# Side-chain recognition between a minibinder and a Fido domain

The target is a Fido domain-containing protein from Brevibacterium.

Target sequence: MIEYLSVDLVIKIHDRESSAPLLEYGKLESAVLSPQTGYFGQVPYPTLFEKAAVLLSHIANAHAFLDGNKRCAWASCELFLLANGVELNLGTQSLVAFIEDEVVDNNLSVKEIAVWLSQRQA

Starting minibinder sequence: MTREEKKRARIEFVRAVGAVNDKALASGLGPDSPENQGALRALLVQAESIPGSPRALDAKKFMIELVYLNVKEAHQ

This is the structural model for those sequences.
């Protein structure tokens, strides 16, 4: 049984990282619920890491907050995995740079992000 | 600890956080009551017992802080 984050929890995660306001609640809600919904092929996001990846990608790209969207995306992904028993071993990597360069600029797919995460389990 | 044992401990911790939260809200006691503070302290000991990075420990402490805040909000 997979434990999912609520929209309210994600707002709290964001507010820990940034004082910027939430601008688009509906966009945030869509992003936060995406691991449980949304069908973009024959099979939606069946694995834990694919669900974490879609959560990361959709929060980062939703731009629901005035600022702190990438930090929120990363913290939410980490907390989602932790709530399901998985800790990531990221060392000293720049998490924001990864989102900017790979998730946003290189348009890394959900499946590619999921593999990247799975390779970094502690 | 093996990877599987750590995963189980993390899941048990998350369940313990939820149980403490639900019990505290049902009790009607304030967040600083001896009962609730004792439960929160026990969660912290449990979190510190699970091997992991400082960032992962911070995330577990955040979960404990959320319990305190939920109880505080409900008690006000």
């Amino acid at each position: 049984m997979i434990e999912y984050l609520s929209v309210d929890l994600v707002i709290k995660i964001h507010d820990r990282e940034s004082s910027a306001p939430l601008l688009e609640y509906g966009k945030l809600e869509s992003a936060v619920l995406s691991p449980q919904t949304g069908y973009f092929g024959q099979v939606p996001y069946p694995t834990l890491f694919e669900k974490a990846a879609v959560l990361l990608s959709h929060i980062a790209n939703a731009h629901a907050f005035l600022d702190g969207n990438k930090r929120c995306a990363w913290a939410s992904c980490e907390l989602f995995l932790l709530a399901n028993g998985v800790e990531l071993n990221l060392g000293t990597q720049s998490l924001v740079a990864f989102i900017e360069d790979e998730v946003v600029d290189n348009n890394l797919s959900v499946k590619e992000i999921a593999v990247w995460l799975s390779q970094r389990q502690a | 600890m093996t990877r599987e044992e750590k995963k189980r401990a993390r899941i048990e911790f998350v369940r313990a956080v939820g149980a403490v939260n639900d019990k505290a809200l049902a009790s009607g006691l304030g967040p600083d009551s001896p009962e609730n503070q004792g439960a929160l302290r026990a969660l912290l000991v449990q979190a510190e017992s699970i091997p992991g990075s400082p960032r992962a420990l911070d995330a577990k402490k955040f979960m404990i802080e959320l319990v305190y805040l939920n109880v505080k909000e409900a008690h006000q």

All structures here are computed, and so is every verdict on whether a swap strengthens, weakens or maintains binding; nothing is measured.

## Helix 3 and the loop before it

The mutant R55L+N70I is predicted to bind far worse than the starting design, which remains the parent sequence. In binder helix 3, Arg55 lies against the target's Glu78 and forms a salt bridge with it, while Asn70 only grazes the target's Lys12. The mutant cannot be placed reliably on the target, so its contacts are unknown. Loss of the charge pair is the likelier cause, but the two swaps are not separated.

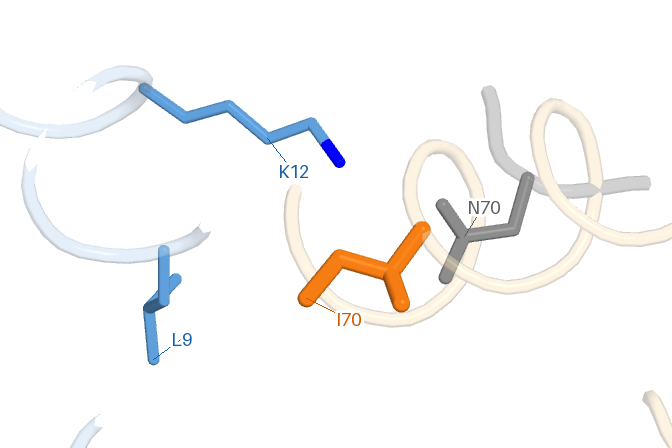
N70I near target Leu9 and Lys12, with the mutant laid onto the parent's pose, the old side chain in gray, the new one in orange and target residues in blue. In every panel, a dashed line is a polar contact in that particular model; some don't hold up in repeat predictions, and the text doesn't count them.

S53K, in the binder's loop, ranks worse than the parent sequence. Ser53 hydrogen-bonds to the target's Glu87 through both backbone and side chain. Lysine keeps only the backbone bond and, despite its charge, forms no salt bridge there. Binder Asp58 also loses its pairing with target Arg16. The short hydroxyl appears to suit this spot better than a long, flexible cation.

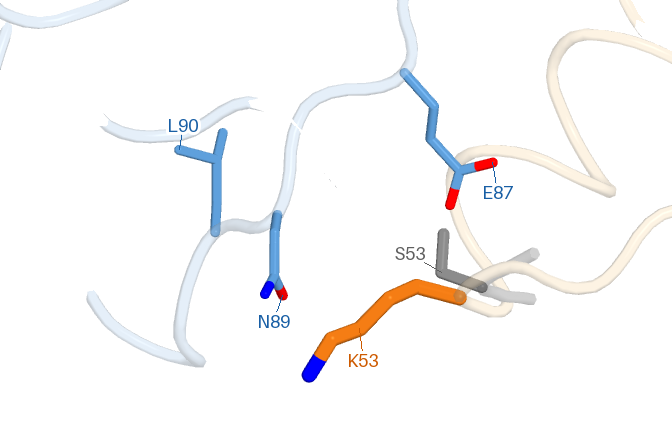
S53K with target Glu87, Asn89 and Leu90.

With G52V, one residue earlier in the loop, the design is expected to be a weaker binder. Valine rests against the target's Glu87, which glycine hardly reaches. Binder Arg10 gains contact with target Val86, and binder Lys60 pairs with Glu87, but Ser53 in the loop loses both hydrogen bonds to that glutamate. The branched side chain probably disturbs a local geometry worth more than the added contacts.

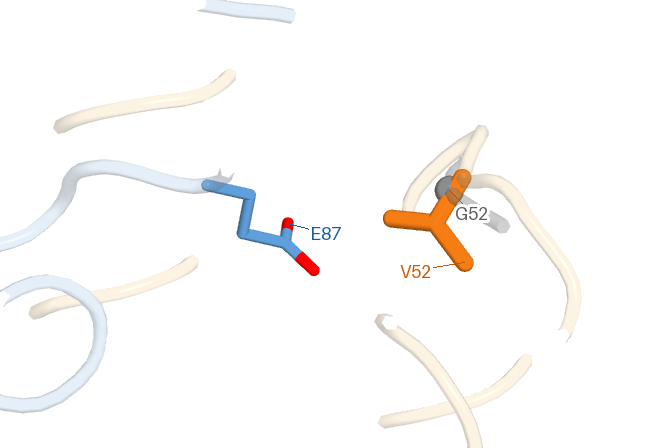
G52V beside target Glu87.

D58M, in helix 3, is predicted to bind worse. The binder's Asp58 forms a salt bridge with target Arg16, whereas the uncharged methionine finds no lasting partner. Binder Glu65 pairs with Arg16 instead, apparently without making up the loss.

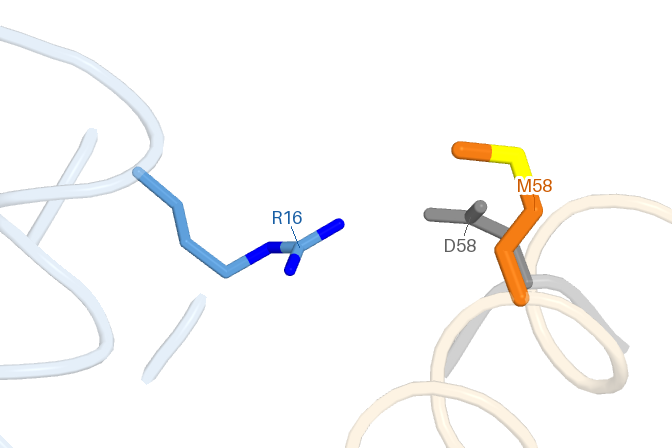
D58M near target Arg16.

A56T ranks better and becomes the parent sequence. Ala56, early in binder helix 3, touches only the target's Glu87. Threonine keeps that contact, adds a hydrogen bond to it and reaches target Leu82, which binder Lys60 now scarcely meets. With both a hydroxyl and a methyl group, threonine seems well matched to a place where a carboxylate adjoins a hydrophobic surface.

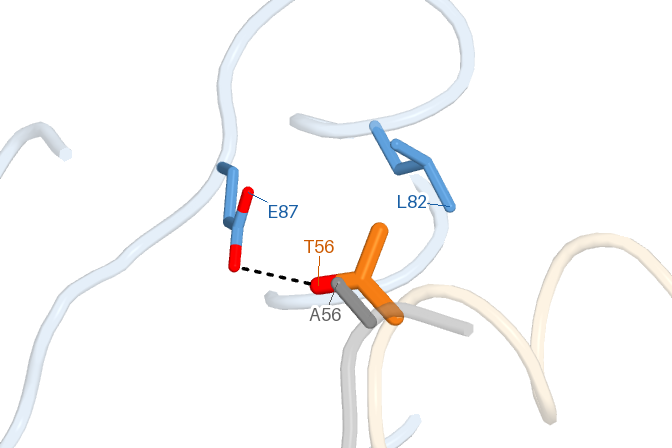
A56T with target Leu82 and Glu87.

## The helical face from Leu9 to Glu78 on the target

The mutant L66A is expected to be a stronger binder and is carried forward. In the current parent sequence, Leu66 of helix 3 only brushes the target's Leu9 and Lys12, as does the alanine. The differences lie elsewhere: binder Leu69 settles against Lys12, and binder Asn70 hydrogen-bonds to it. A smaller side chain may let this end of the helix seat more closely. That seems to outweigh binder Glu73 approaching the like-charged target Asp8, and binder Arg10 losing its packing against target Glu87.

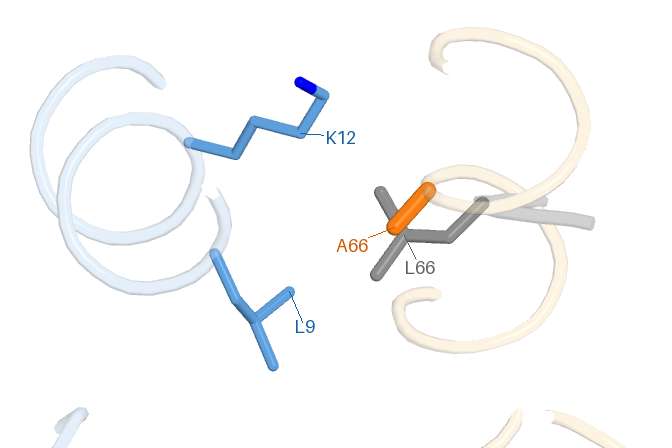
L66A opposite target Leu9 and Lys12.

R55H is predicted to bind worse. The binder's histidine still lies against target Glu78, but a hydrogen bond replaces arginine's salt bridge. Histidine is shorter and mostly neutral, which suggests that this position needs charge and reach as well as contact. The earlier mutant containing R55L fits that reading.

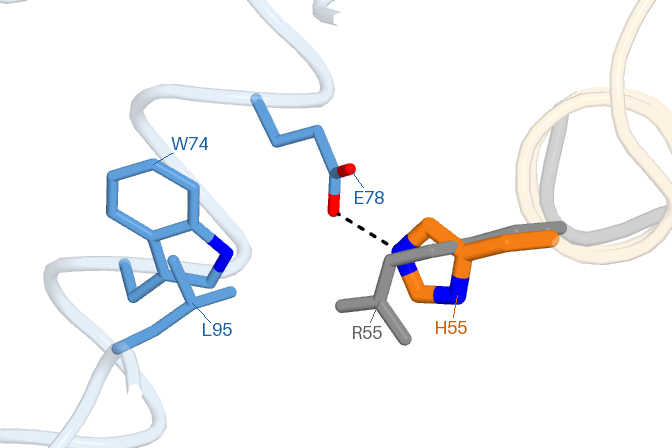
R55H among target Trp74, Glu78 and Leu95.

R3G+F62E ranks far worse, and no dependable bound arrangement emerges. In the parent sequence, Arg3 of helix 1 hydrogen-bonds to the backbone of target Ala122, and Phe62 of helix 3 nestles among target Leu9, Lys12, Ile13, Arg16 and Leu79. Glycine cannot make the side-chain bond, and glutamate puts a charge where an aromatic ring covers hydrophobic side chains. The second change looks more damaging, although neither is tested alone.

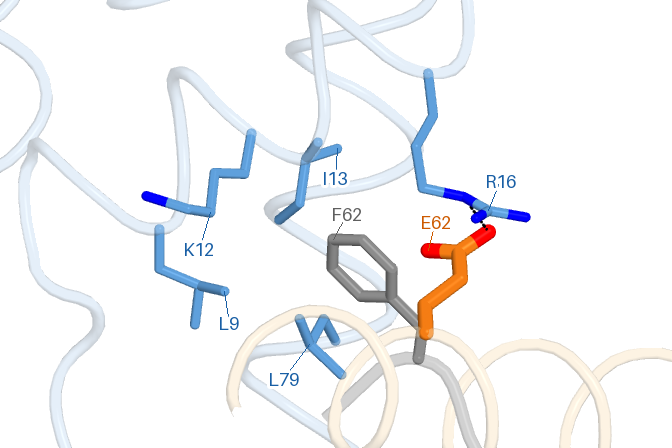
F62E with target Leu9, Lys12, Ile13, Arg16 and Leu79.

K7E+A59Y is predicted to bind better, and both swaps enter the parent sequence. Position 7 of binder helix 1 touches target Gly85 as either lysine or glutamate. In helix 3, Ala59 scarcely reaches target Leu79 and Leu82, whereas tyrosine lies against target Ala75, Glu78 and Leu79 and hydrogen-bonds to Glu78. Binder Ile11 also picks up contact with Gly85. A ring filling spare room and anchoring its hydroxyl is a plausible explanation, but the gain belongs to the pair.

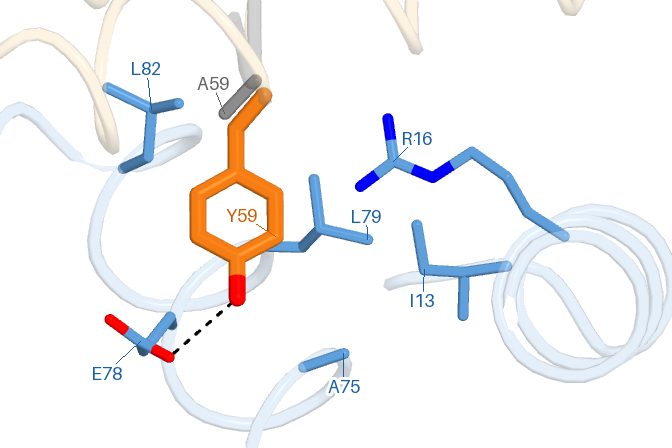
A59Y among target Ile13, Arg16, Ala75, Glu78, Leu79 and Leu82.

## The edges near target Glu87 and Lys12

S53N ranks about level with the parent sequence, so serine stays. The binder's asparagine keeps the backbone bond to target Glu87 and trades the side-chain bond for packing there and a hydrogen bond to the backbone of target Leu88. Binder Lys60 regains target Leu82, while binder Arg55 loses packing against target Glu78. Unlike lysine, asparagine replaces the bond it gives up, which may explain why it is tolerated.

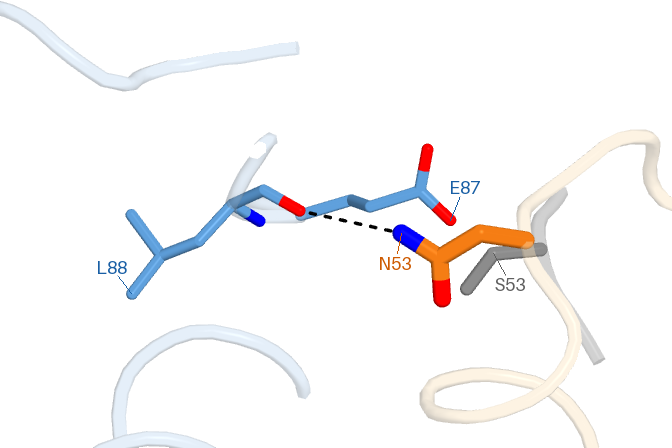
S53N with target Glu87 and Leu88.

G52S+N70Q leaves predicted binding essentially unchanged and is not kept. Serine in the binder's loop, like glycine, hardly meets target Glu87, and is presumably small enough to avoid the disturbance seen with valine. Glutamine in helix 3 loses the hydrogen bond from Asn70 to target Lys12. That bond seems dispensable, unless the two swaps offset each other.

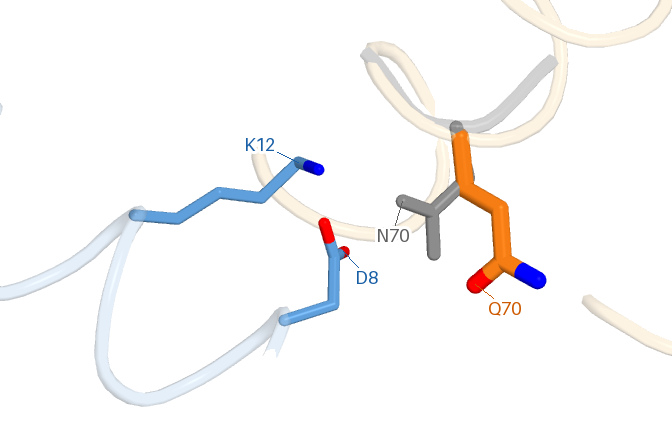
N70Q near target Asp8 and Lys12.

## The target's leucine patch and its surroundings

M63Y is expected to bind about as well as the parent sequence, which keeps methionine. Met63 of binder helix 3 covers target Leu79 and Leu82. Tyrosine retains both, reaches target Leu9 and hydrogen-bonds to the backbone of Leu79. The contacts do not explain why these additions bring no gain.

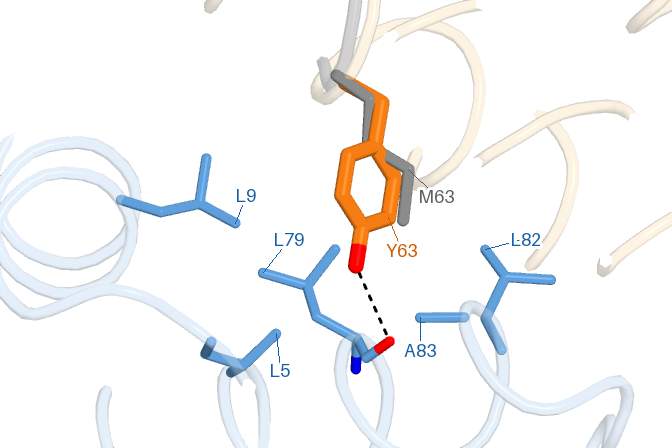
M63Y among target Leu5, Leu9, Leu79, Leu82 and Ala83.

L69E, late in helix 3, ranks much the same and is set aside. Glutamate lies against target Lys12 as leucine does, without forming a salt bridge. Binder Glu73 loses both its pairing with Lys12 and its unfavorable approach to target Asp8, changes that may cancel.

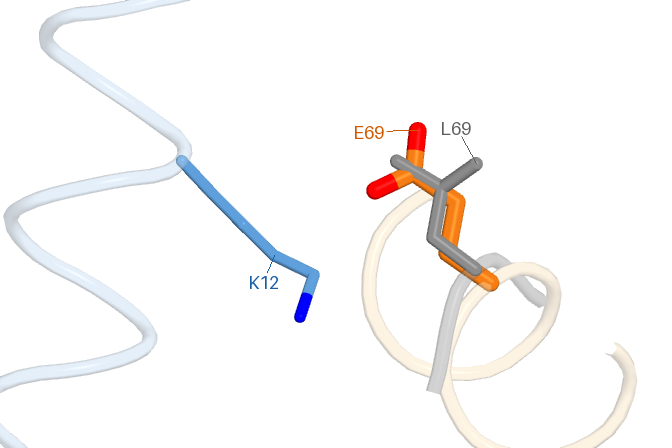
L69E beside target Lys12.

For I11L, in binder helix 1, predicted binding holds steady, and isoleucine stays. Both isomers rest against target Asn84 and Gly85, so the branching pattern appears to matter little. Binder Arg10 and Met63 gain packing against target Glu87 and Ala83, respectively, while binder Asn70 loses its bond to target Lys12.

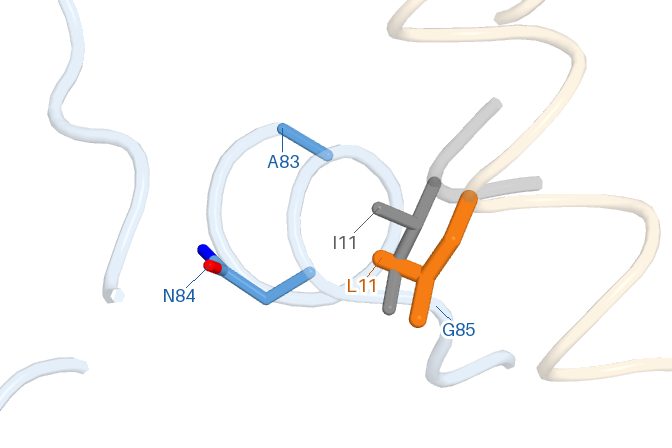
I11L with target Ala83, Asn84 and Gly85.

K60L is expected to be neither a stronger nor a weaker binder and is not adopted. Lys60 of binder helix 3 only skims target Leu82, and leucine makes no persistent contact. Binder Tyr59 gains contact with Leu82 as binder Arg10 and Met63 lose it. Position 60 seems to contribute little directly.

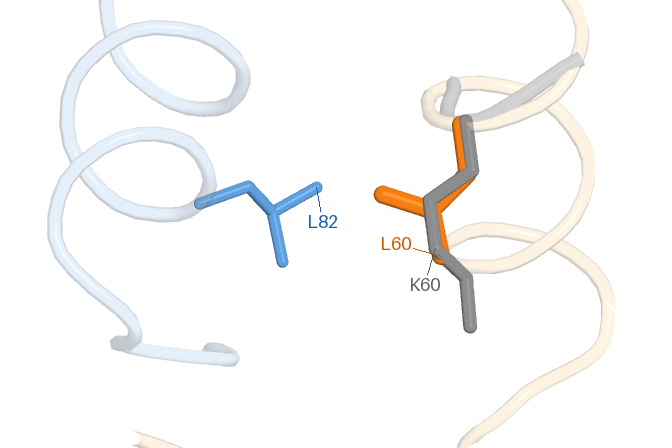
K60L near target Leu82.

M63F also ranks alongside the parent sequence and does not replace it. Like tyrosine, the binder's phenylalanine keeps target Leu79 and Leu82 and adds Leu9. Together, the two aromatic mutants suggest that methionine already supplies the hydrophobic cover this patch rewards.

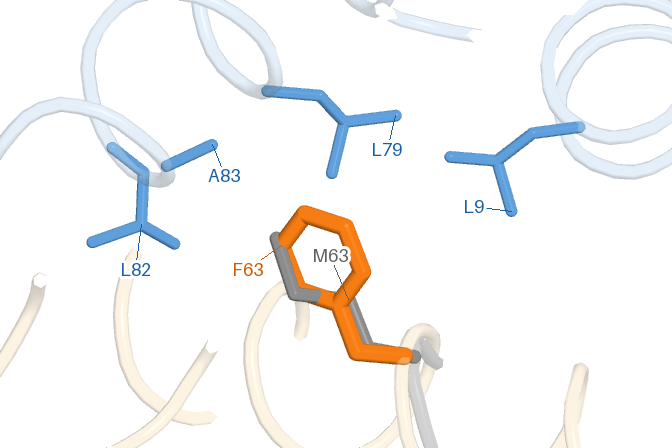
M63F with target Leu9, Leu79, Leu82 and Ala83.

## The interface as a whole

The best design carries K7E+A56T+A59Y+L66A and is predicted to bind far better than the starting design.

Final sequence: MTREEKERARIEFVRAVGAVNDKALASGLGPDSPENQGALRALLVQAESIPGSPRTLDYKKFMIEAVYLNVKEAHQ

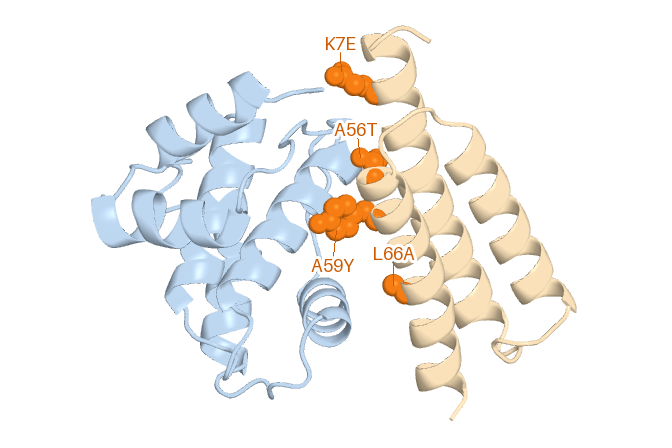
The final complex, with the target in pale blue, the binder in pale orange and side chains that differ from the start as orange spheres.

The predictions favor a hydrophobic center on binder helix 3. It has an aromatic ring at position 62 against target Leu9, Ile13 and Leu79, and methionine or an aromatic residue at 63 over target Leu79 and Leu82. Tyrosine at 59, introduced together with glutamate at 7, extends this center toward target Ala75 and Glu78. At 66, alanine is preferred to leucine.

Around that center, the predictions favor well-placed polar partners: binder Arg55 for target Glu78, binder Asp58 for target Arg16, and binder Thr56 and Ser53 for target Glu87, with asparagine an alternative at 53. Binder Arg10 also pairs with Glu87, although it is never varied. Binder positions 11, 60, 69 and 70 tolerate the swaps tried. The changes to avoid are removing the charge at 55 or 58, placing a branched residue at 52 or lysine at 53, and, probably, putting an acid in place of the ring at 62.